# Reading the interface of a minibinder for a Eubacteriales sporulation protein

A phenylalanine stands out on one β-strand of this target, an aromatic ring in a run of mostly charged residues. The target is a sporulation protein from Eubacteriales, possibly a single domain of it, and its partner here is an 89-residue minibinder. None of these binders has been made or tested, so all structures and binding effects are predictions.

Target sequence: MPQKPCGLVIENRKKAVLTGVKEVDRFDETAVVLETWGGRLTLTGSGLHVSALQLEEGKLLVDGDIDGVQYEQGRARRRGGFLRRAIG

Starting binder: SPPGLEVAVRQYLDDKGIIVIEIRTREAERVRRIVQKYLLELAVKVGPGVSYEIRKGEYLQIIRIKPKNEEVFRLAEETVEKIIEEVLN

Predicted structure:
């Protein structure tokens, strides 16, 4: 079974082109946290924002000042006790 | 409570103006895919005017959306309506 490709290219510390993106768990101007076929990845910086999206193809473009890239294991899940059966 | 509905949604605005959506579901991956589709489309449309976080749980997904101004807030509200509509279908 072929493993899906994933990659990260950073141009001039101003643009990140990511492939193999499965989910984007968080973004704000200082951090983008995402899941890829190669693992969970955090981009850090300032002025970060998503400039283009081809999510069906797993492609994501992030603009801003990029300071760092860190791969890490996924975070432990938390369970909530909240349950509603109707829409409020 | 009535039987039959296995997805519950709670929506509110917190004291810092963050839009919060709490989604109780057994279909966490489907729900997160719907949420991310709409939120990323919003983020591309408005650029740095919005941020979000999805707190992932097995049965509870908590989505926090922070719009930076009133125009983006209204677009985020419209986006949330679409999310809830699709999640409940």
């Amino acid at each position: 079974m072929p493993q899906k490709p994933c990659g990260l290219v950073i141009e001039n510390r101003k643009k990140a082109v990511l492939t193999g993106v499965k989910e984007v768990d968080r973004f704000d101007e200082t951090a983008v946290v995402l899941e890829t076929w190669g693992g969970r990845l955090t981009l850090t910086g300032s002025g970060l924002h998503v400039s283009a999206l081809q999510l069906e193809e797993g492609k994501l473009l992030v603009d801003g000042d990029i300071d760092g890239v860190q791969y890490e294991q996924g975070r432990a899940r938390r369970r909530g006790g909240f349950l509603r059966r109707a829409i409020g | 409570s009535p039987p039959g509905l296995e997805v519950a949604v709670r929506q509110y605005l917190d004291d810092k103006g963050i839009i919060v959506i709490e989604i109780r579901t057994r279909e966490a991956e489907r729900v997160r895919r719907i949420v991310q589709k709409y939120l990323l489309e919003l983020a591309v449309k408005v650029g740095p005017g919005v941020s979000y976080e999805i707190r992932k749980g097995e049965y509870l997904q908590i989505i926090r959306i922070k719009p930076k101004n009133e125009e983006v807030f209204r677009l985020a509200e419209e986006t949330v309506e679409k999310i809830i509509e699709e999640v409940l279908n």

In the starting model, the binder's third strand pairs with the target through backbone hydrogen bonds, Tyr52 to target Phe27 and Ile54 to target Asp25. The binder's first helix lies alongside, bringing Leu40, Ala43 and Val44 onto a nonpolar surface that includes target Val24, Phe27, Val50 and Leu53. Binder Arg32, Lys56 and Lys68 form salt bridges with acidic target residues.

Each trial mutates the best design so far, called the working design, and is compared with it.

## Trial 1: R10F + S51K + K68R

R10F + S51K + K68R greatly weakens predicted affinity for the target. In the starting binder, Ser51 on the third strand rests against target Asp28, Lys68 in a loop pairs with target Glu29, and Arg10 has no lasting target contact. The variant cannot be placed reliably on the target, so there are no new contacts to read, and the loss cannot be assigned to any one mutation. The starting sequence remains the working design.

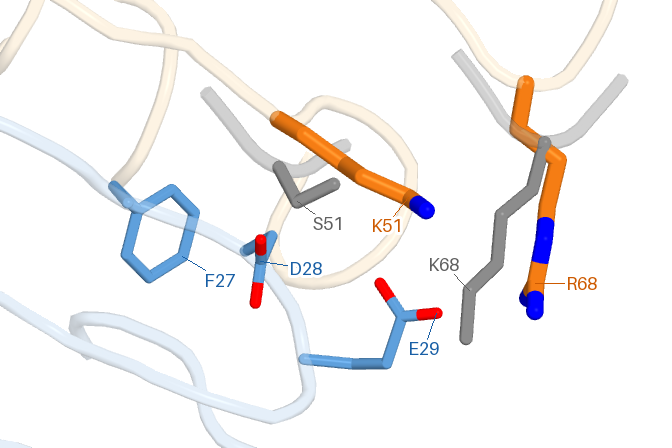
S51K and K68R near target Phe27, Asp28 and Glu29, with old side chains in gray, new ones in orange and target residues in blue. The close-ups each come from a single predicted structure, whose polar contacts are dashed; the description keeps to bonds found in a majority of the models.

## Trial 2: R10V

The R10V variant is predicted to bind the target worse. Position 10 lies on the binder's first strand, where neither arginine nor valine keeps hold of the target. The contacts do not explain the loss, and Arg10 stays.

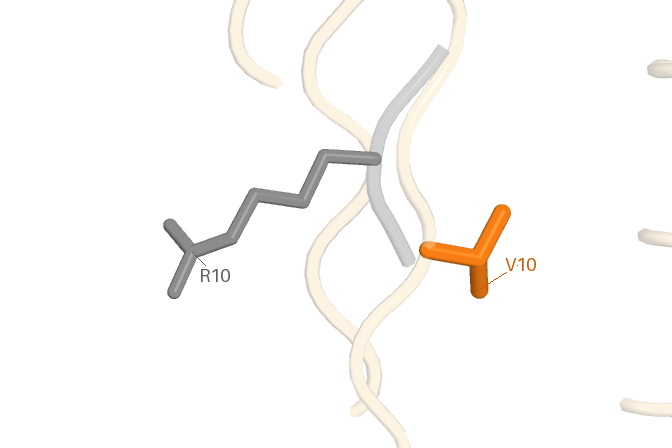
R10V, with the old binder laid onto the new pose and no target residue close enough to draw.

## Trial 3: Q11I + R33Y + I84R

Once Q11I + R33Y + I84R is introduced, the modelled interaction strengthens. On the binder's first helix, Arg33 has no steady partner, whereas Tyr33 lies against target Leu55. Binder positions 11, on the first strand, and 84, on the second helix, stay out of the interface, and binder Lys68 loses its close fit against target Glu29.

An aromatic ring offers a leucine a broad nonpolar face, which makes Tyr33 a plausible source of the gain, although no variant isolates it. All three mutations enter the working design.

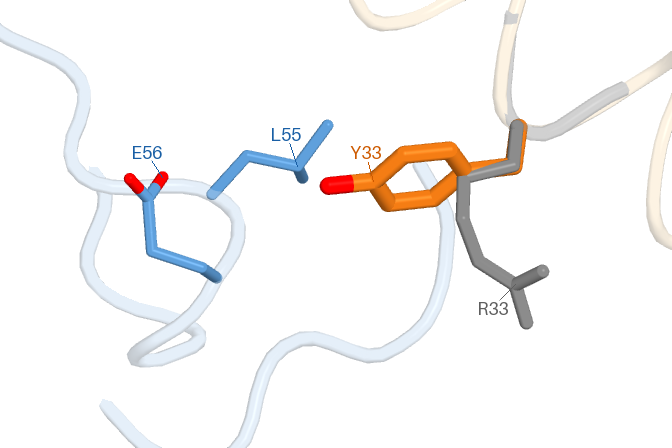
R33Y near target Leu55 and Glu56, with the old binder laid onto the new pose.

## Trial 4: K56N

K56N is computed to be strongly unfavorable for binding. Binder Lys56, in the loop after the third strand, forms salt bridges with target Glu23, Asp25 and Glu35, while asparagine manages only a hydrogen bond to Glu23. Binder Tyr52 also loses its hydrogen bond to the backbone of target Val24, though binder Gln36 gains contact with that valine. A short, neutral amide is probably a poor substitute for a long, positive side chain among carboxylates. Lys56 stays.

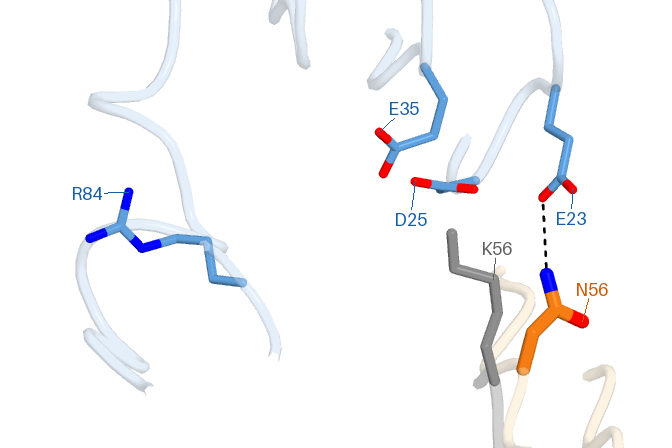
K56N with target Glu23, Asp25, Glu35 and Arg84.

## Trial 5: E53D + R55M + K56M

E53D + R55M + K56M sharply lowers predicted affinity. On the working design's third strand, Glu53 lies against target Arg26 and Arg55 has no regular partner, while Lys56 just beyond them engages the target's acidic cluster. The variant has no dependable bound arrangement. Losing the lysine's charge would fit trial 4, but the other mutations may contribute too. None is kept.

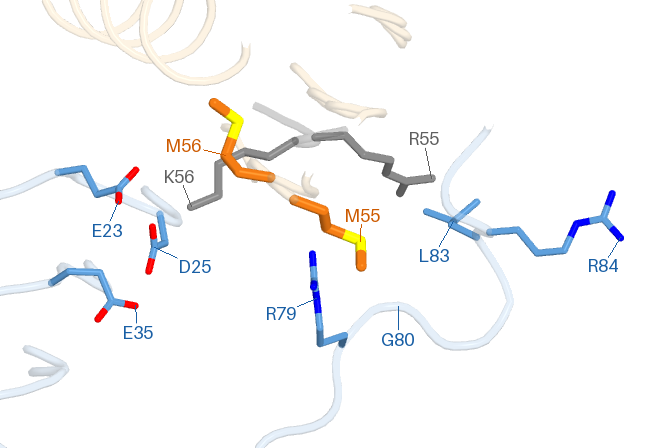
K56M and R55M, with target residues including Glu23, Asp25 and Glu35.

## Trial 6: E41K

The E41K variant binds the target worse in the prediction. Either side chain at this first-helix position only grazes target Leu53, and the differences appear elsewhere. Binder Gln36 and Lys37 gain contact with target Val24 and Leu55, respectively. However, binder Tyr52 loses its hydrogen bond to target Val24, and binder Lys56 loses its fit against target Asp25 and its salt bridge to Glu35. The charge reversal may act indirectly, by shifting how the binder sits. Glu41 is retained.

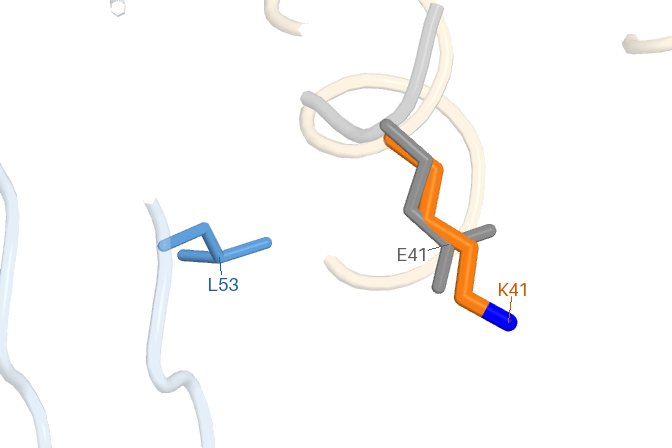
E41K beside target Leu53.

## Trial 7: Q36M

With Q36M in place, the predicted interaction strengthens. Gln36, on the binder's first helix, touches target Glu23 and hydrogen-bonds to the backbone of Val24. Methionine gives up that bond and settles against target Glu23, Val24 and Leu55. Binder Lys37 also reaches target Leu55, and binder Ile54 takes over from Lys56 in pressing against target Asp25.

A flexible, nonpolar side chain seems to gain more by covering the valine and leucine than the amide gains from its hydrogen bond. Met36 joins the working design.

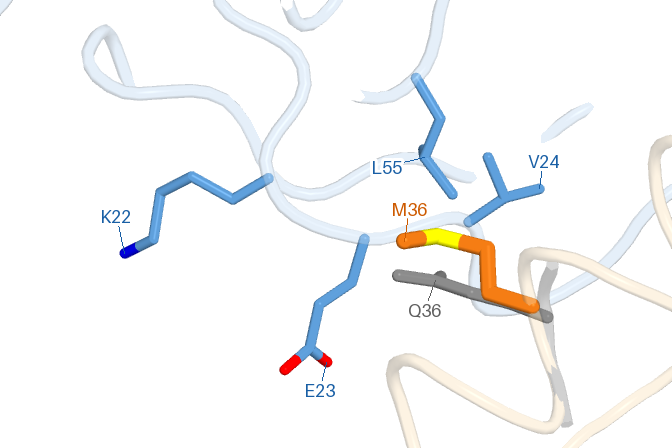
Q36M among target Lys22, Glu23, Val24 and Leu55.

## Trial 8: Y33L + V44L + Y52I

The prediction for Y33L + V44L + Y52I is strongly unfavorable. On the binder's first helix, Leu33 loses the tyrosine's contact with target Leu55, and Leu44 keeps target Val50 and Ser51 but loses Ala52. On the third strand, Ile52 preserves the backbone bond to target Phe27, but not the tyrosine's packing against Arg26 and Phe27 or its hydrogen bond to Val24.

Binder Leu40 and Val50 also come away from target Phe27. The new side chains are all hydrophobic, so shape and reach probably matter here, though their separate effects are unknown. The set is discarded.

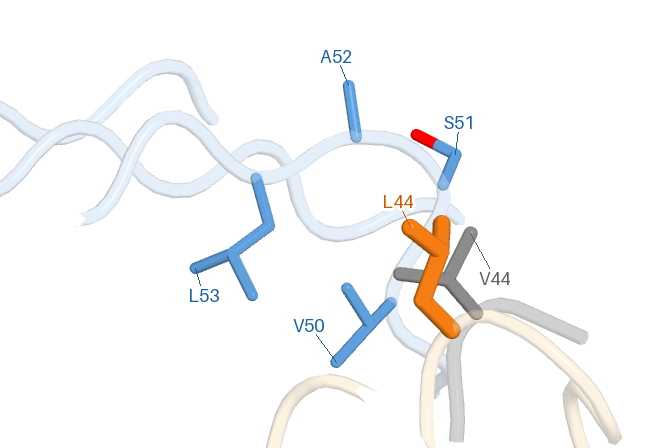
V44L near target Val50, Ser51, Ala52 and Leu53.

## Trial 9: P48K

P48K leaves predicted affinity about as it is. Pro48, in the loop before the binder's third strand, touches target Glu29 and His49. Lysine keeps these contacts and adds target Gly47, but forms no salt bridge with the glutamate. Touching more residues evidently need not bring a benefit, and Pro48 stays.

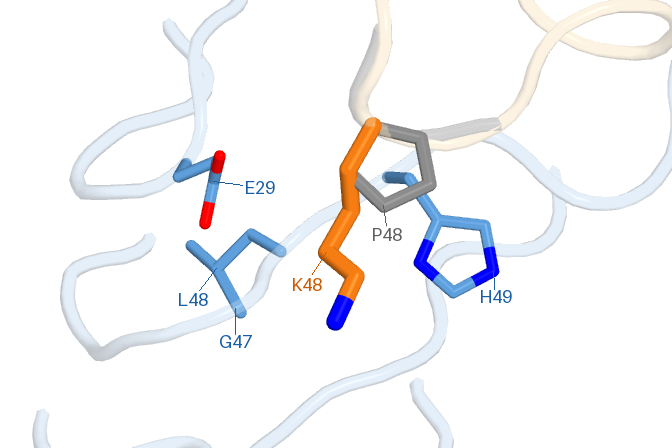
P48K near target Glu29, Gly47, Leu48 and His49, with the old binder laid onto the new pose.

## Trial 10: R32N

The R32N variant is expected to bind the target far worse. Arg32, on the binder's first helix, lies along target Glu23 and forms a salt bridge with it, which asparagine replaces with a hydrogen bond. Binder Lys56 also loses its salt bridges to target Asp25 and Glu35, and binder Tyr52 its bond to target Val24. As in trial 4, a neutral hydrogen bond to Glu23 appears insufficient to replace a charge pair. Arg32 is kept.

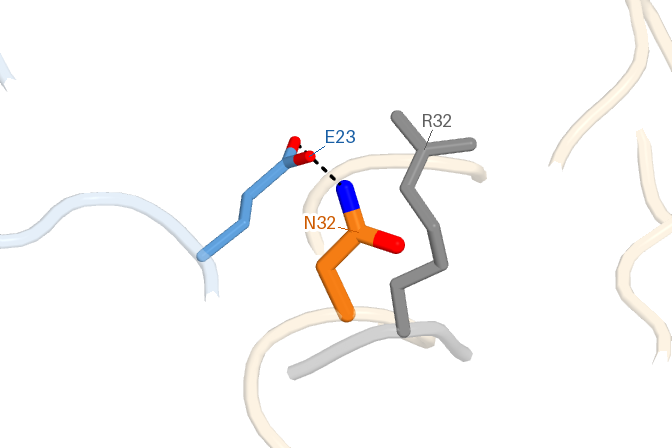
R32N beside target Glu23.

## Trial 11: Y52F

Once Y52F is introduced, the computed interaction weakens. Phenylalanine lacks tyrosine's hydroxyl, and this third-strand residue loses its hydrogen bond to the backbone of target Val24. It keeps the strand pairing and now rests against target Val24 and Phe27 instead of Arg26 and Phe27. Binder Leu40, Ala43 and Val50 all lose contact with target Phe27, so the cost may come from the missing bond, poorer coverage of that ring, or both. Tyr52 stays.

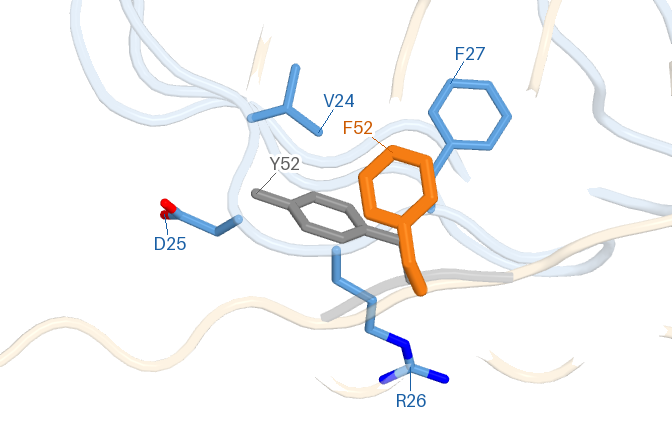
Y52F alongside target Val24, Asp25, Arg26 and Phe27.

## Trial 12: K56Y

K56Y is predicted to be highly unfavorable. It removes the binder's loop lysine that bridges to target Glu23, Asp25 and Glu35, and the variant's position on the target is too uncertain to interpret. With both a small amide and a large aromatic faring badly here, positive charge is the likely missing ingredient. The working design keeps Lys56.

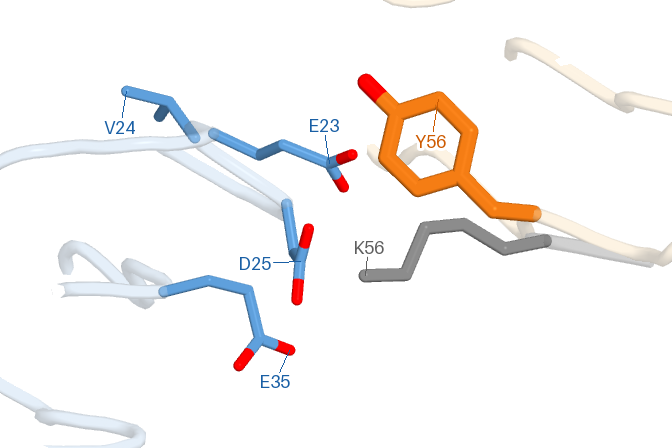
K56Y near target Glu23, Val24, Asp25 and Glu35, with the variant laid onto the earlier design's pose.

## Trial 13: A76V

A76V makes little difference to predicted affinity. Neither alanine nor valine at this position on the binder's second helix has a persistent target contact, and the extra bulk appears to be tolerated. Ala76 remains.

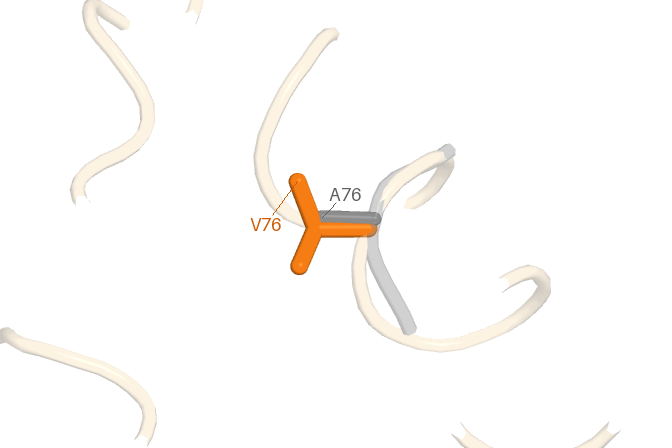
A76V, with no target residue near enough to be shown.

## Trial 14: V50W + S51V + E53Y

The V50W + S51V + E53Y variant is modelled as binding much worse. All three positions lie on the binder's third strand. Its residues 51 and 53 still meet target Asp28 and Arg26, respectively, but where binder Val50 fits against target Phe27, tryptophan only skims Phe27, Asp28 and Glu29. Binder Leu40 loses that phenylalanine too. The indole may be too bulky, although removing a negative charge beside target Arg26 could also hurt. None of the three is carried forward.

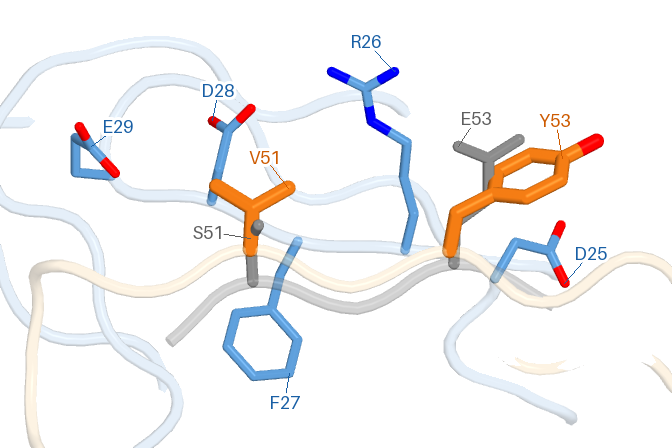
S51V and E53Y along target Asp25 to Glu29, with the old binder laid onto the new pose.

## Trial 15: I54N

Once I54N is introduced, the predicted interaction grows stronger. This third-strand residue keeps its backbone hydrogen bond to target Asp25 but no longer presses against it. Binder Tyr52 loses its hydrogen bond to target Val24, and binder Lys56 its salt bridge to target Glu35.

These losses do not explain the gain. A polar amide may simply suit the acidic surroundings better than isoleucine does. The result also suggests that neither lost bond is indispensable. Asn54 enters the working design.

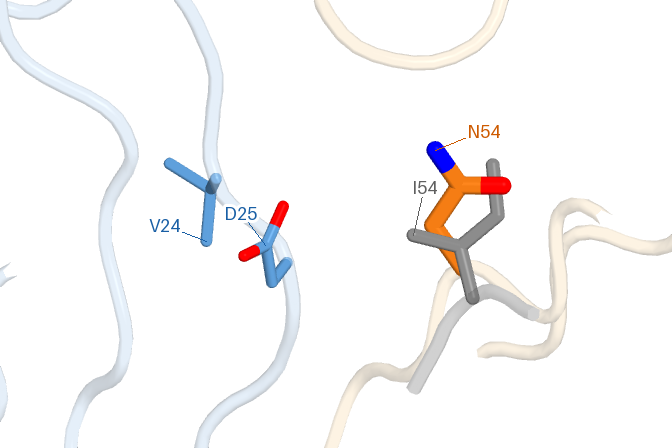
I54N beside target Val24 and Asp25.

## Trial 16: E22D

E22D has essentially no computed effect on binding. It shortens a side chain on the binder's second strand while preserving its charge, and neither version engages the target steadily. Glu22 stays.

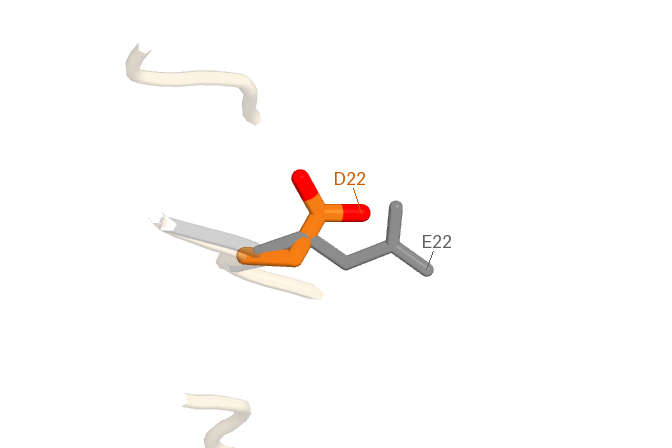
E22D, with no target residue within drawing distance.

## Trial 17: L40V + V44F + G49R

L40V + V44F + G49R greatly reduces predicted affinity. On the binder's first helix, Leu40 covers target Val24, Phe27 and Leu53, whereas valine meets target Val50, Ala52 and Leu53. Binder Val44 fits against target Val50, Ser51 and Ala52, but phenylalanine only brushes the first two. Loop position 49 of the binder has no stable partner either way.

Binder Met36 loses target Glu23, while binder Leu39 and Lys66 pick up target Phe27 and Glu29, respectively. Shrinking one helix residue while enlarging another may reseat the helix, though no single mutation can be blamed. The working design is unchanged.

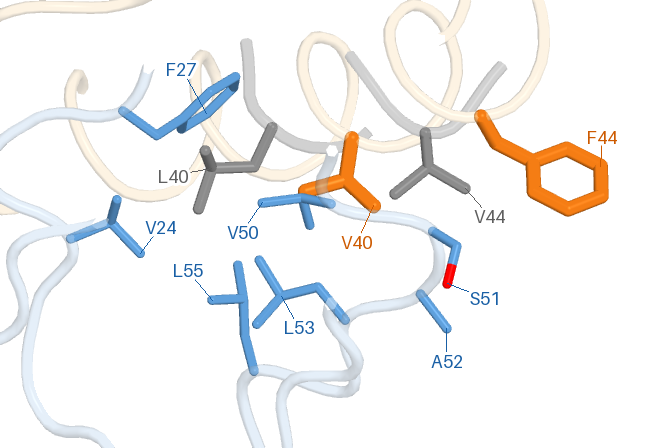
L40V and V44F facing target residues including Val24, Phe27, Val50, Ala52 and Leu53.

## Trial 18: Y52F

The Y52F variant of the current working design is predicted to bind about as well. Both rings contact target Val24, Asp25 and Phe27, and the strand pairing holds. Binder Gly49 gains a backbone hydrogen bond to target Glu29, and binder Asn54 moves against target Asp25.

Compare trial 11, where the tyrosine has a hydrogen bond to target Val24 to lose. After I54N that bond is already absent, which may be why the hydroxyl now matters little. With no gain from the change, Tyr52 stays.

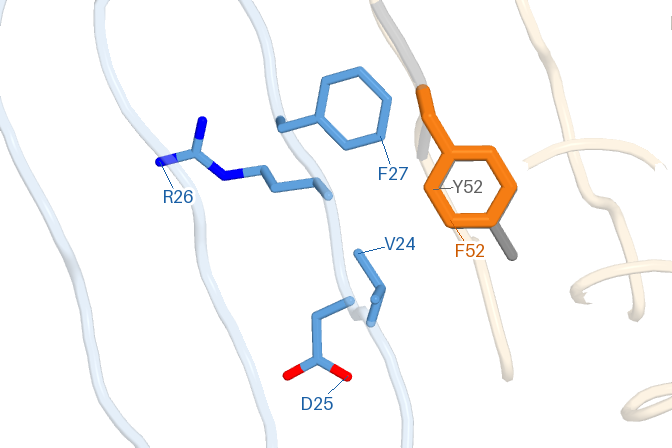
Y52F with target Val24, Asp25, Arg26 and Phe27.

## Trial 19: P48T + E53Q + N54H

With P48T + E53Q + N54H introduced, the modelled interaction weakens greatly. In the binder's loop, Thr48 adds target Glu29 and Gly47 to the proline's contact with His49. On the third strand, Gln53 only grazes target Asp25 and Arg26, where glutamate lies firmly against Arg26, and His54 keeps the backbone bond to target Asp25.

Binder Met36 loses target Glu23 and binder Leu40 loses target Val24, although binder Leu39 gains target Phe27. Neutralizing position 53 or enlarging position 54 could be responsible, but the trial cannot separate the mutations. The set is dropped.

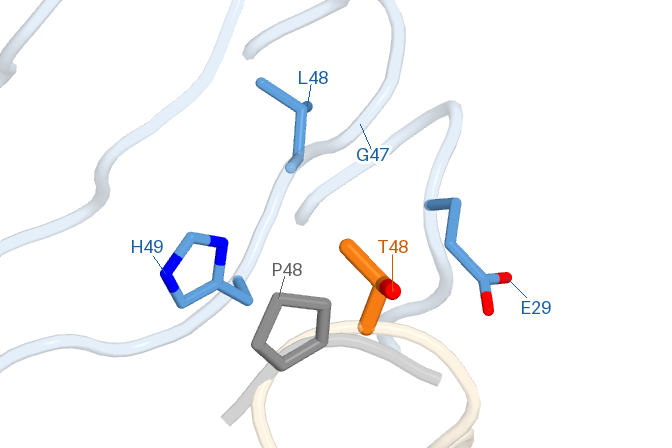
P48T near target Glu29, Gly47, Leu48 and His49.

## The final design

The best design is the one reached in trial 15, carrying Q11I + R33Y + Q36M + I54N + I84R. It is predicted to bind far better than the start, and its interface is modelled with confidence.

Final binder: SPPGLEVAVRIYLDDKGIIVIEIRTREAERVRYIVMKYLLELAVKVGPGVSYENRKGEYLQIIRIKPKNEEVFRLAEETVEKIREEVLN

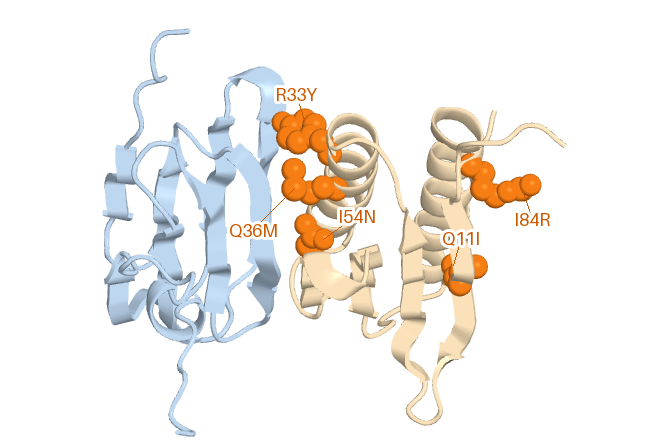
The whole final complex, with the target in pale blue, the binder in pale orange and side chains that differ from the start as orange spheres.

## What this target wants from a binder

The predictions favor a binder strand that pairs with target Phe27 and Asp25 through the backbones of binder positions 52 and 54. Position 52 suits an aromatic ring, with tyrosine the safer choice because phenylalanine matches it in only one of two backgrounds. At 54, asparagine is preferred to isoleucine. Binder Val50, Ser51 and Glu53 complete this edge against target Phe27, Asp28 and Arg26.

Along the binder's first helix, they favor well-fitted nonpolar surfaces: Tyr33 on target Leu55, Met36 over target Glu23 and Val24, Leu40 and Ala43 around target Phe27, and a compact Val44 against target Val50 to Ala52. Of the mutations kept on this helix, only Q36M is supported by a trial of its own.

They also favor long, positive side chains near the target's acidic cluster. Binder Lys56 bridges to target Glu23 and Asp25, and every variant lacking it fares far worse. Replacing binder Arg32 with asparagine is similarly costly, although its salt bridge is not among the final model's contacts.

The predictions argue against neutralizing those two positions, reversing the charge of binder Glu41, or replacing binder Arg10 with valine. They also disfavor the combined changes in side-chain size and shape that pull binder Leu40 or Val50 away from target Phe27.